Designing a minibinder for a Kocuria lipoprotein

A protein surface made of strands and loops poses a mixed chemical problem. Its oily side chains are best shielded from water, yet among them lie polar groups that need new hydrogen-bond partners once that water is gone. Here a helical minibinder of 68 residues faces such a site on an LppP/LprE family lipoprotein from Kocuria.

The target, possibly one domain of the full protein: MSAHLADVPGVADPSSWTVEDSDGYDPCADLSWITLIGGGTGSSPRQQMLFHQGDYLGTTTSKPIGFHPATQRLTDSSIQVTYTYVEGDESNAEARGRAVSTYTWNPDTESIDHAGEWPPGIG

The starting binder: SEERMEEWLRKFRREYPREYEEVERRRGIDVAENFRRMWRARERGEFPGLSPEEFLELFAQVLRVILR

This is the structural model for those sequences.
């Protein structure tokens, strides 16, 4: 059985996962990320790994997403991610859907708090 | 299963000893626990399409990032 992303418009099926972007990793930060890509195109699926001081905590999205997640560090403990997604009949090159999320390390619960929006069908 | 996960963790340690040992030594990070967390995430459907052998290679890439 193949892993298929039929519920996420504009996202290709994954092939060969590799690190796309690791500039956000800081072993001393309360929150860091590494972006992975499962293929070689602009619509290849991505997952982002989240870390607390080197300990892996999970991913930003429940399913891979089809566009590069534009990620900005806000503080040592928080990041903002702007997701792109296909709306309606848009091609991948013309995708204009945007959702903005913030992820924050919560030392009281020892977990990541999410605020904002995920793309449709993502959670 | 947990048994299969531990089997693949032992295989990882044999095949990527440099990454394993250097991350623990230089960063003080529990590599085995990070492997288990990521493996369990894979079992829940994250990183779809990833064979166990491909998982080992991806995990090695992640450890190399951690070493930077």

Nothing here is measured: all structures and effects on binding are computed. A script picks the edits, and each mutant is built on and compared with the best design so far, called the template.

Mutant 1. The edit is arginine 14 to glutamate, in the binder's first helix, where the arginine has no steady contact with the target. Relative to the template, it makes the predicted interaction weaker. Glu14 finds no partner either, while binder Asn34 loses a hydrogen bond to the backbone of target Gly54. The charge reversal may act indirectly, as local contacts offer no explanation.

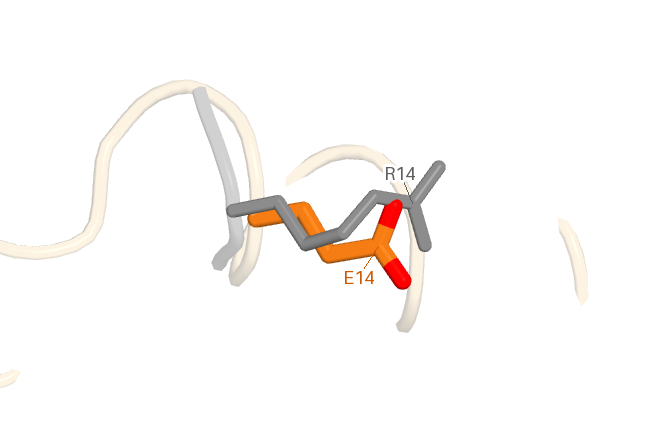
Arginine 14 to glutamate, with the old side chain gray and the new one orange; target residues, otherwise blue, are too distant to be drawn. Here and below, any dashes link polar atoms that lie close in one sampled model; the discussion ignores those that don't recur across predictions.

Mutant 2. Arginine 37 to leucine replaces a third-helix residue that lies against target Tyr56 and hydrogen-bonds to its backbone. Predicted binding strength is far lower than the template's. No reliable bound arrangement emerges. Leucine's side chain cannot donate a hydrogen bond, so an important anchor is probably gone.

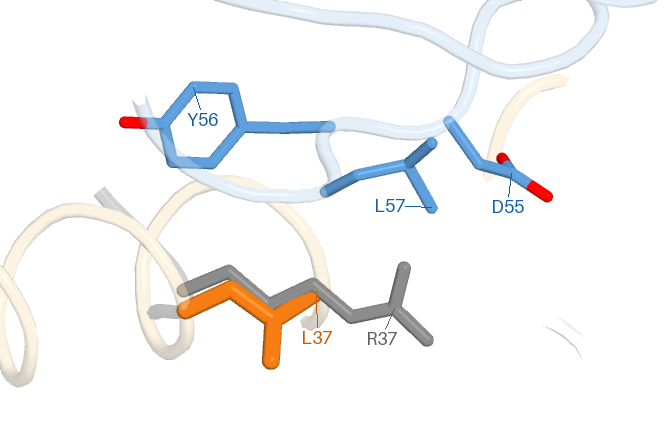
Arginine 37 to leucine, with target Asp55, Tyr56 and Leu57.

Mutant 3. Isoleucine 29 to methionine alters a binder loop residue resting on target Gly54. The predicted verdict is far worse. The binder cannot be placed with confidence, so contacts give no reason. Perhaps this loop needs a compact, branched side chain to hold its shape.

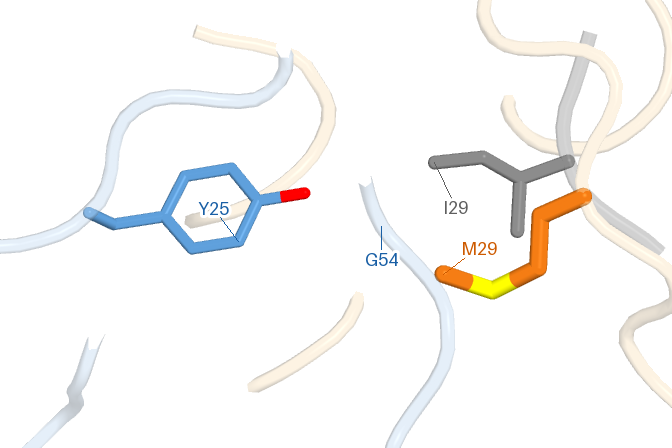
Isoleucine 29 to methionine, with target Tyr25 and Gly54.

Mutant 4. Asparagine 34 to phenylalanine changes a third-helix residue that hydrogen-bonds to the target backbone at Gly54 and Tyr56. Modelled binding rises, and this mutant becomes the template. The ring settles against target Met49, Phe51 and Tyr56, and covering that hydrophobic cluster plausibly repays the lost hydrogen bonds. Among other adjustments, binder Glu46 gains a backbone hydrogen bond to target Gln47.

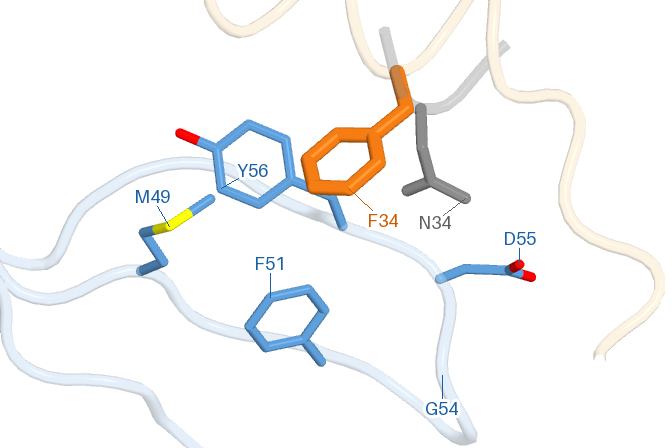
Asparagine 34 to phenylalanine, with target Met49, Phe51, Gly54 and Tyr56.

Mutant 5. Phenylalanine 47 to glycine falls in a binder loop, where the ring touches target Trp17, Leu36 and Gln47. If tested, it is expected to come out behind the template. Gly47 makes a backbone-to-backbone hydrogen bond with target Ser62, but its neighbours lose their bonds to target Trp17, Gln47 and Thr59. The ring probably both fills space and steadies the loop.

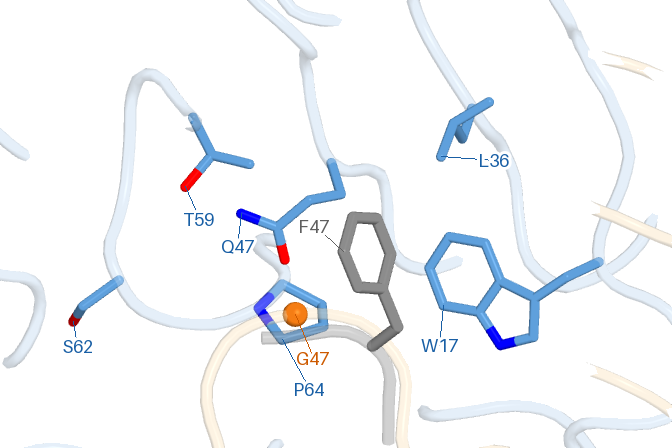
Phenylalanine 47 to glycine, with target Trp17, Leu36, Gln47 and Ser62.

Mutant 6. Two edits come together, glutamate 46 to histidine and valine 62 to tyrosine. The loop glutamate hydrogen-bonds to target Gln47 and Thr59, and the valine, in the fourth helix, touches target Met49. The computed outcome is a large loss. There is no trustworthy complex to inspect, and this mutant alone cannot tell us which edit is responsible.

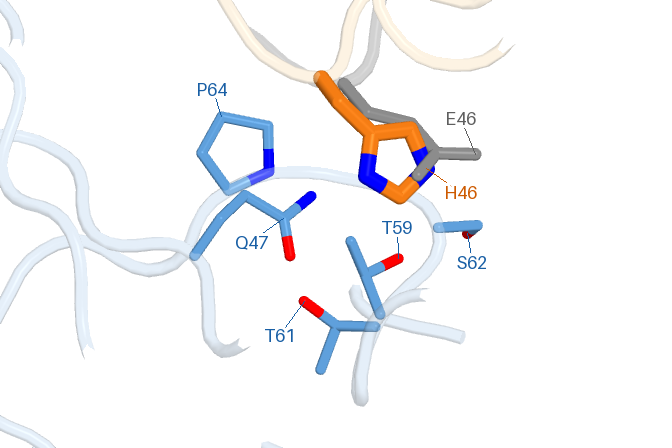
Glutamate 46 to histidine, laid onto the earlier design's pose, with target Gln47, Thr59 and Ser62.

Mutant 7. Valine 65 to methionine lengthens a fourth-helix side chain that meets target Val19, Ser22 and Ile34. The predicted interaction is neither clearly stronger nor weaker, so the template keeps valine. Met65 still reaches Val19 and Ser22 but leaves Ile34, which suggests some latitude here.

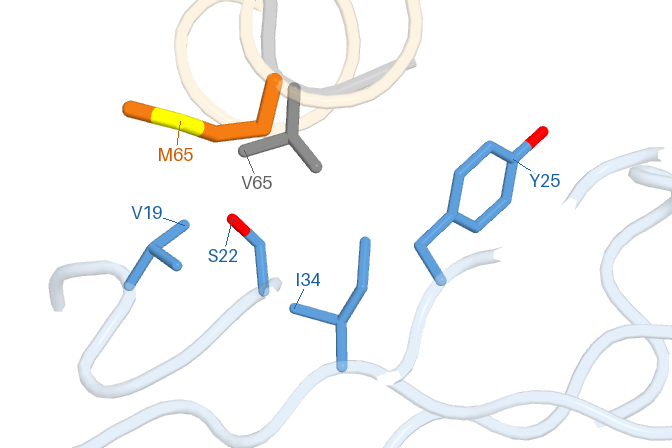
Valine 65 to methionine, with target Val19, Ser22, Tyr25 and Ile34.

Mutant 8. Glutamate 46 to histidine now comes alone, at the residue that bonds to target Thr59 and, through its backbone, to target Gln47. Binding strength seems higher in the prediction, and His46 joins Phe34 in the template. Histidine preserves both bonds and also leans on target Ser62, a likely source of the gain, though removing a negative charge may help too. This points to the bulky Tyr62 as the trouble in mutant 6.

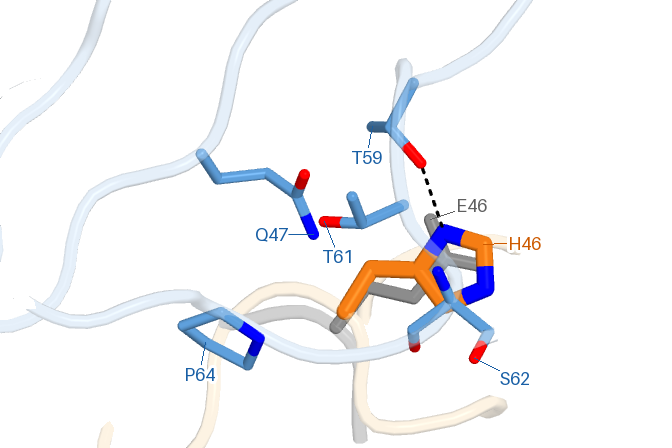
Glutamate 46 to histidine, with target Gln47, Thr59 and Ser62.

Mutant 9. Phenylalanine 47 to tyrosine adds a hydroxyl to a ring that now contacts target Trp17, Leu36, Gln47 and Thr59. The computed call is far worse. The binder shifts, Tyr47 retains only Trp17 and Leu36, and binder His46 loses its backbone bond to target Gln47. The hydroxyl may find neither room nor a partner in the original arrangement.

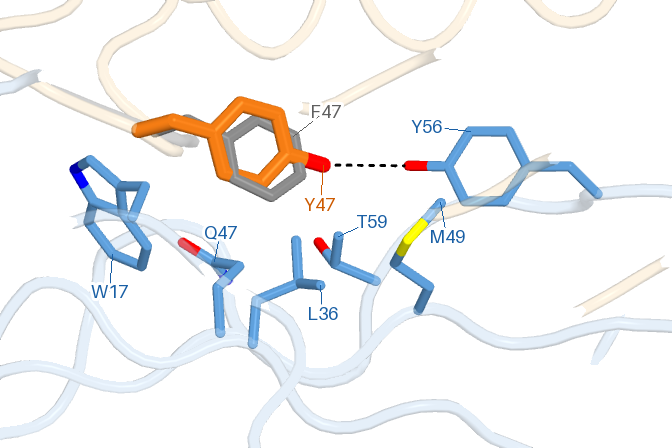
Phenylalanine 47 to tyrosine, with target Trp17, Leu36, Gln47 and Thr59.

Mutant 10. Isoleucine 29 to valine is paired with valine 62 to isoleucine, at positions touching target Gly54 and Met49 respectively. Predicted binding rises, and both edits enter the template. Val29 only grazes Gly54, Ile62 reaches target Leu36 as well as Met49, and binder Arg27 comes to rest on target Pro27. Fuller hydrophobic packing by Ile62 is a plausible reason, but neither edit is tried alone, so neither can claim the credit.

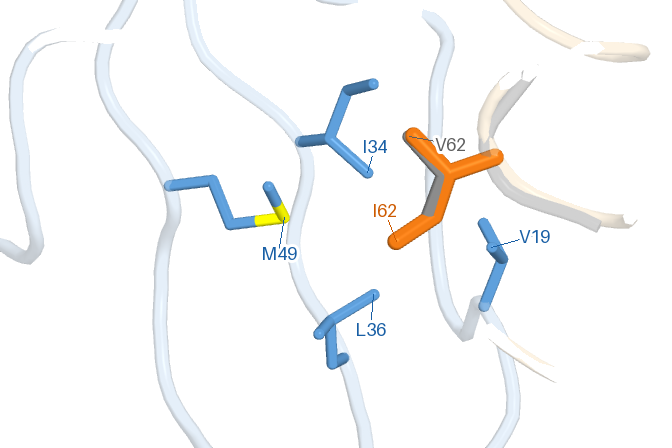
Valine 62 to isoleucine, with target Val19, Ile34, Leu36 and Met49.

Mutant 11. Methionine 38 to isoleucine, in the third helix, comes with isoleucine 62 to leucine. Both old residues touch target Met49, and Ile62 also meets target Leu36. In a test, this mutant is expected to fall far behind the template. Ile38 adds target Tyr56, Leu62 trades Leu36 for target Ile34, and binder Arg37 gains a salt bridge to target Asp55, while binder Phe47 leaves target Thr59. Altered branching may spoil the fit despite the new contacts, though the two edits cannot be separated.

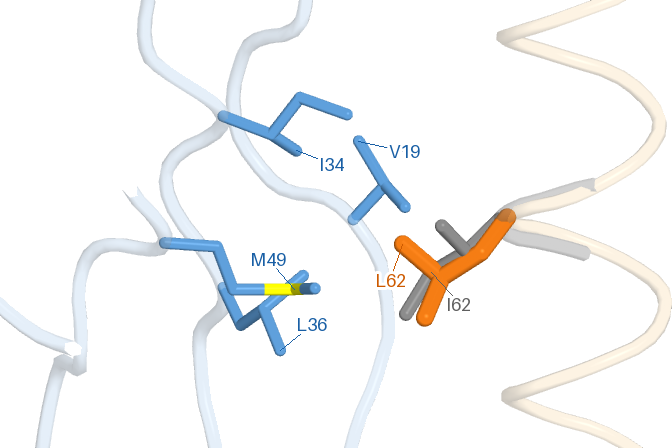
Isoleucine 62 to leucine, with target Val19, Ile34, Leu36 and Met49.

Mutant 12. Histidine 46 to proline replaces the loop residue engaging target Gln47, Thr59 and Ser62. The modelled outcome for engagement is a large loss. Proline keeps only the backbone bond to Gln47. Both glutamate and histidine hydrogen-bond to Thr59, so that link probably matters, although proline may also strain the loop.

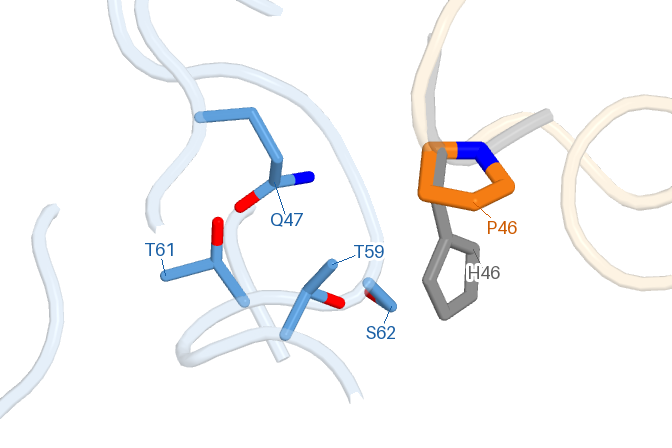
Histidine 46 to proline, with target Gln47, Thr59 and Ser62.

Mutant 13. Proline 48 to tyrosine changes a loop residue that touches target Pro14 and Pro64 and bonds through its backbone to target Trp17. The edit makes the predicted interaction weaker than the template's. Tyr48 holds on to Trp17 and Pro64 but loses Pro14. Proline's compact, rigid ring likely suits this spot better.

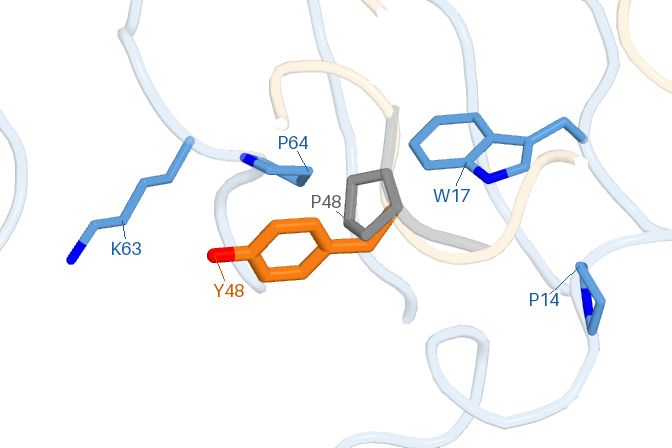
Proline 48 to tyrosine, with target Pro14, Trp17 and Pro64.

Mutant 14. Phenylalanine 34 to valine swaps the ring lying on target Met49, Phe51 and Tyr56 for a small, branched group. Computed binding strength is far below the template's. Val34 reaches only Tyr56 and appears too short to span the cluster. Farther away, binder Gln61 and Val65 lose their packing against target Val19.

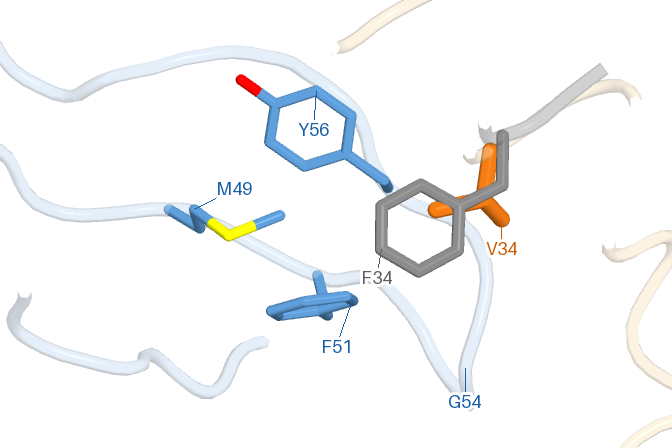
Phenylalanine 34 to valine, with target Met49, Phe51 and Tyr56.

Mutant 15. Arginine 68 to threonine alters the binder's C-terminal residue, which hydrogen-bonds to target Ser22. The predicted call is no real difference, and the template keeps arginine. Thr68 has no lasting contact, suggesting that this bond at the chain's end contributes little.

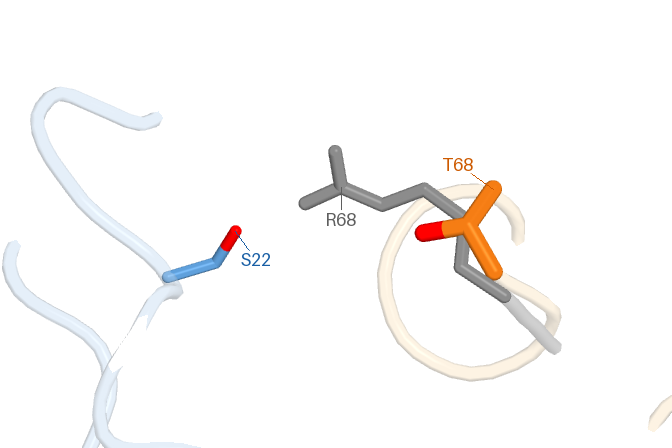
Arginine 68 to threonine, with target Ser22.

Mutant 16. Phenylalanine 34 to leucine puts a sizeable aliphatic group where the ring meets target Met49, Phe51 and Tyr56. Modelled binding drops sharply. Like valine, leucine touches only Tyr56. Hydrophobicity alone thus seems insufficient, and the ring's reach and flat face are probably what count.

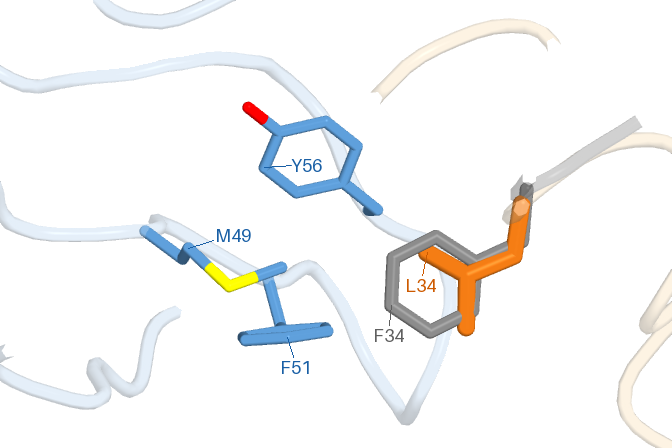
Phenylalanine 34 to leucine, with target Met49, Phe51 and Tyr56.

The best design overall is mutant 10, which carries isoleucine 29 to valine, asparagine 34 to phenylalanine, glutamate 46 to histidine and valine 62 to isoleucine. It is predicted to bind far better than the starting design, with a confidently modelled interface.

Its sequence: SEERMEEWLRKFRREYPREYEEVERRRGVDVAEFFRRMWRARERGHFPGLSPEEFLELFAQILRVILR

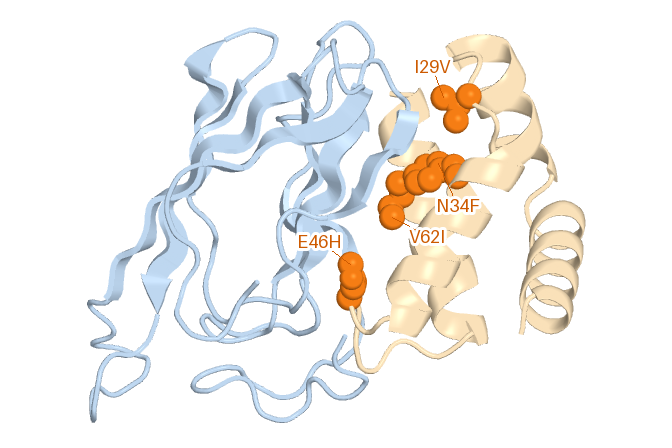
The whole final complex, with the target pale blue, the binder pale orange and the side chains that differ from the start as orange spheres.

What does this target want? On the binder's third helix, the predictions favor an aromatic ring at position 34, spanning target Met49, Phe51 and Tyr56, and an arginine at 37 that bonds to the Tyr56 backbone. In the following loop they favor histidine at 46, which both hydrogen-bonds and packs, phenylalanine at 47 against target Leu36, Gln47 and Thr59, and proline at 48. At binder positions 29 and 62 they favor compact, beta-branched side chains, with Val29 and Ile62 the best pairing tried. Positions 65 and 68 each tolerate the one substitution made there.

The predictions argue against valine or leucine at binder position 34, leucine at 37, methionine at 29, charge reversal at 14, the combination of Ile38 and Leu62, and probably a large ring at 62. The loop looks especially exacting: avoid proline at 46, glycine at 47 and tyrosine at 48, and note that at 47 even one added hydroxyl carries a heavy predicted cost.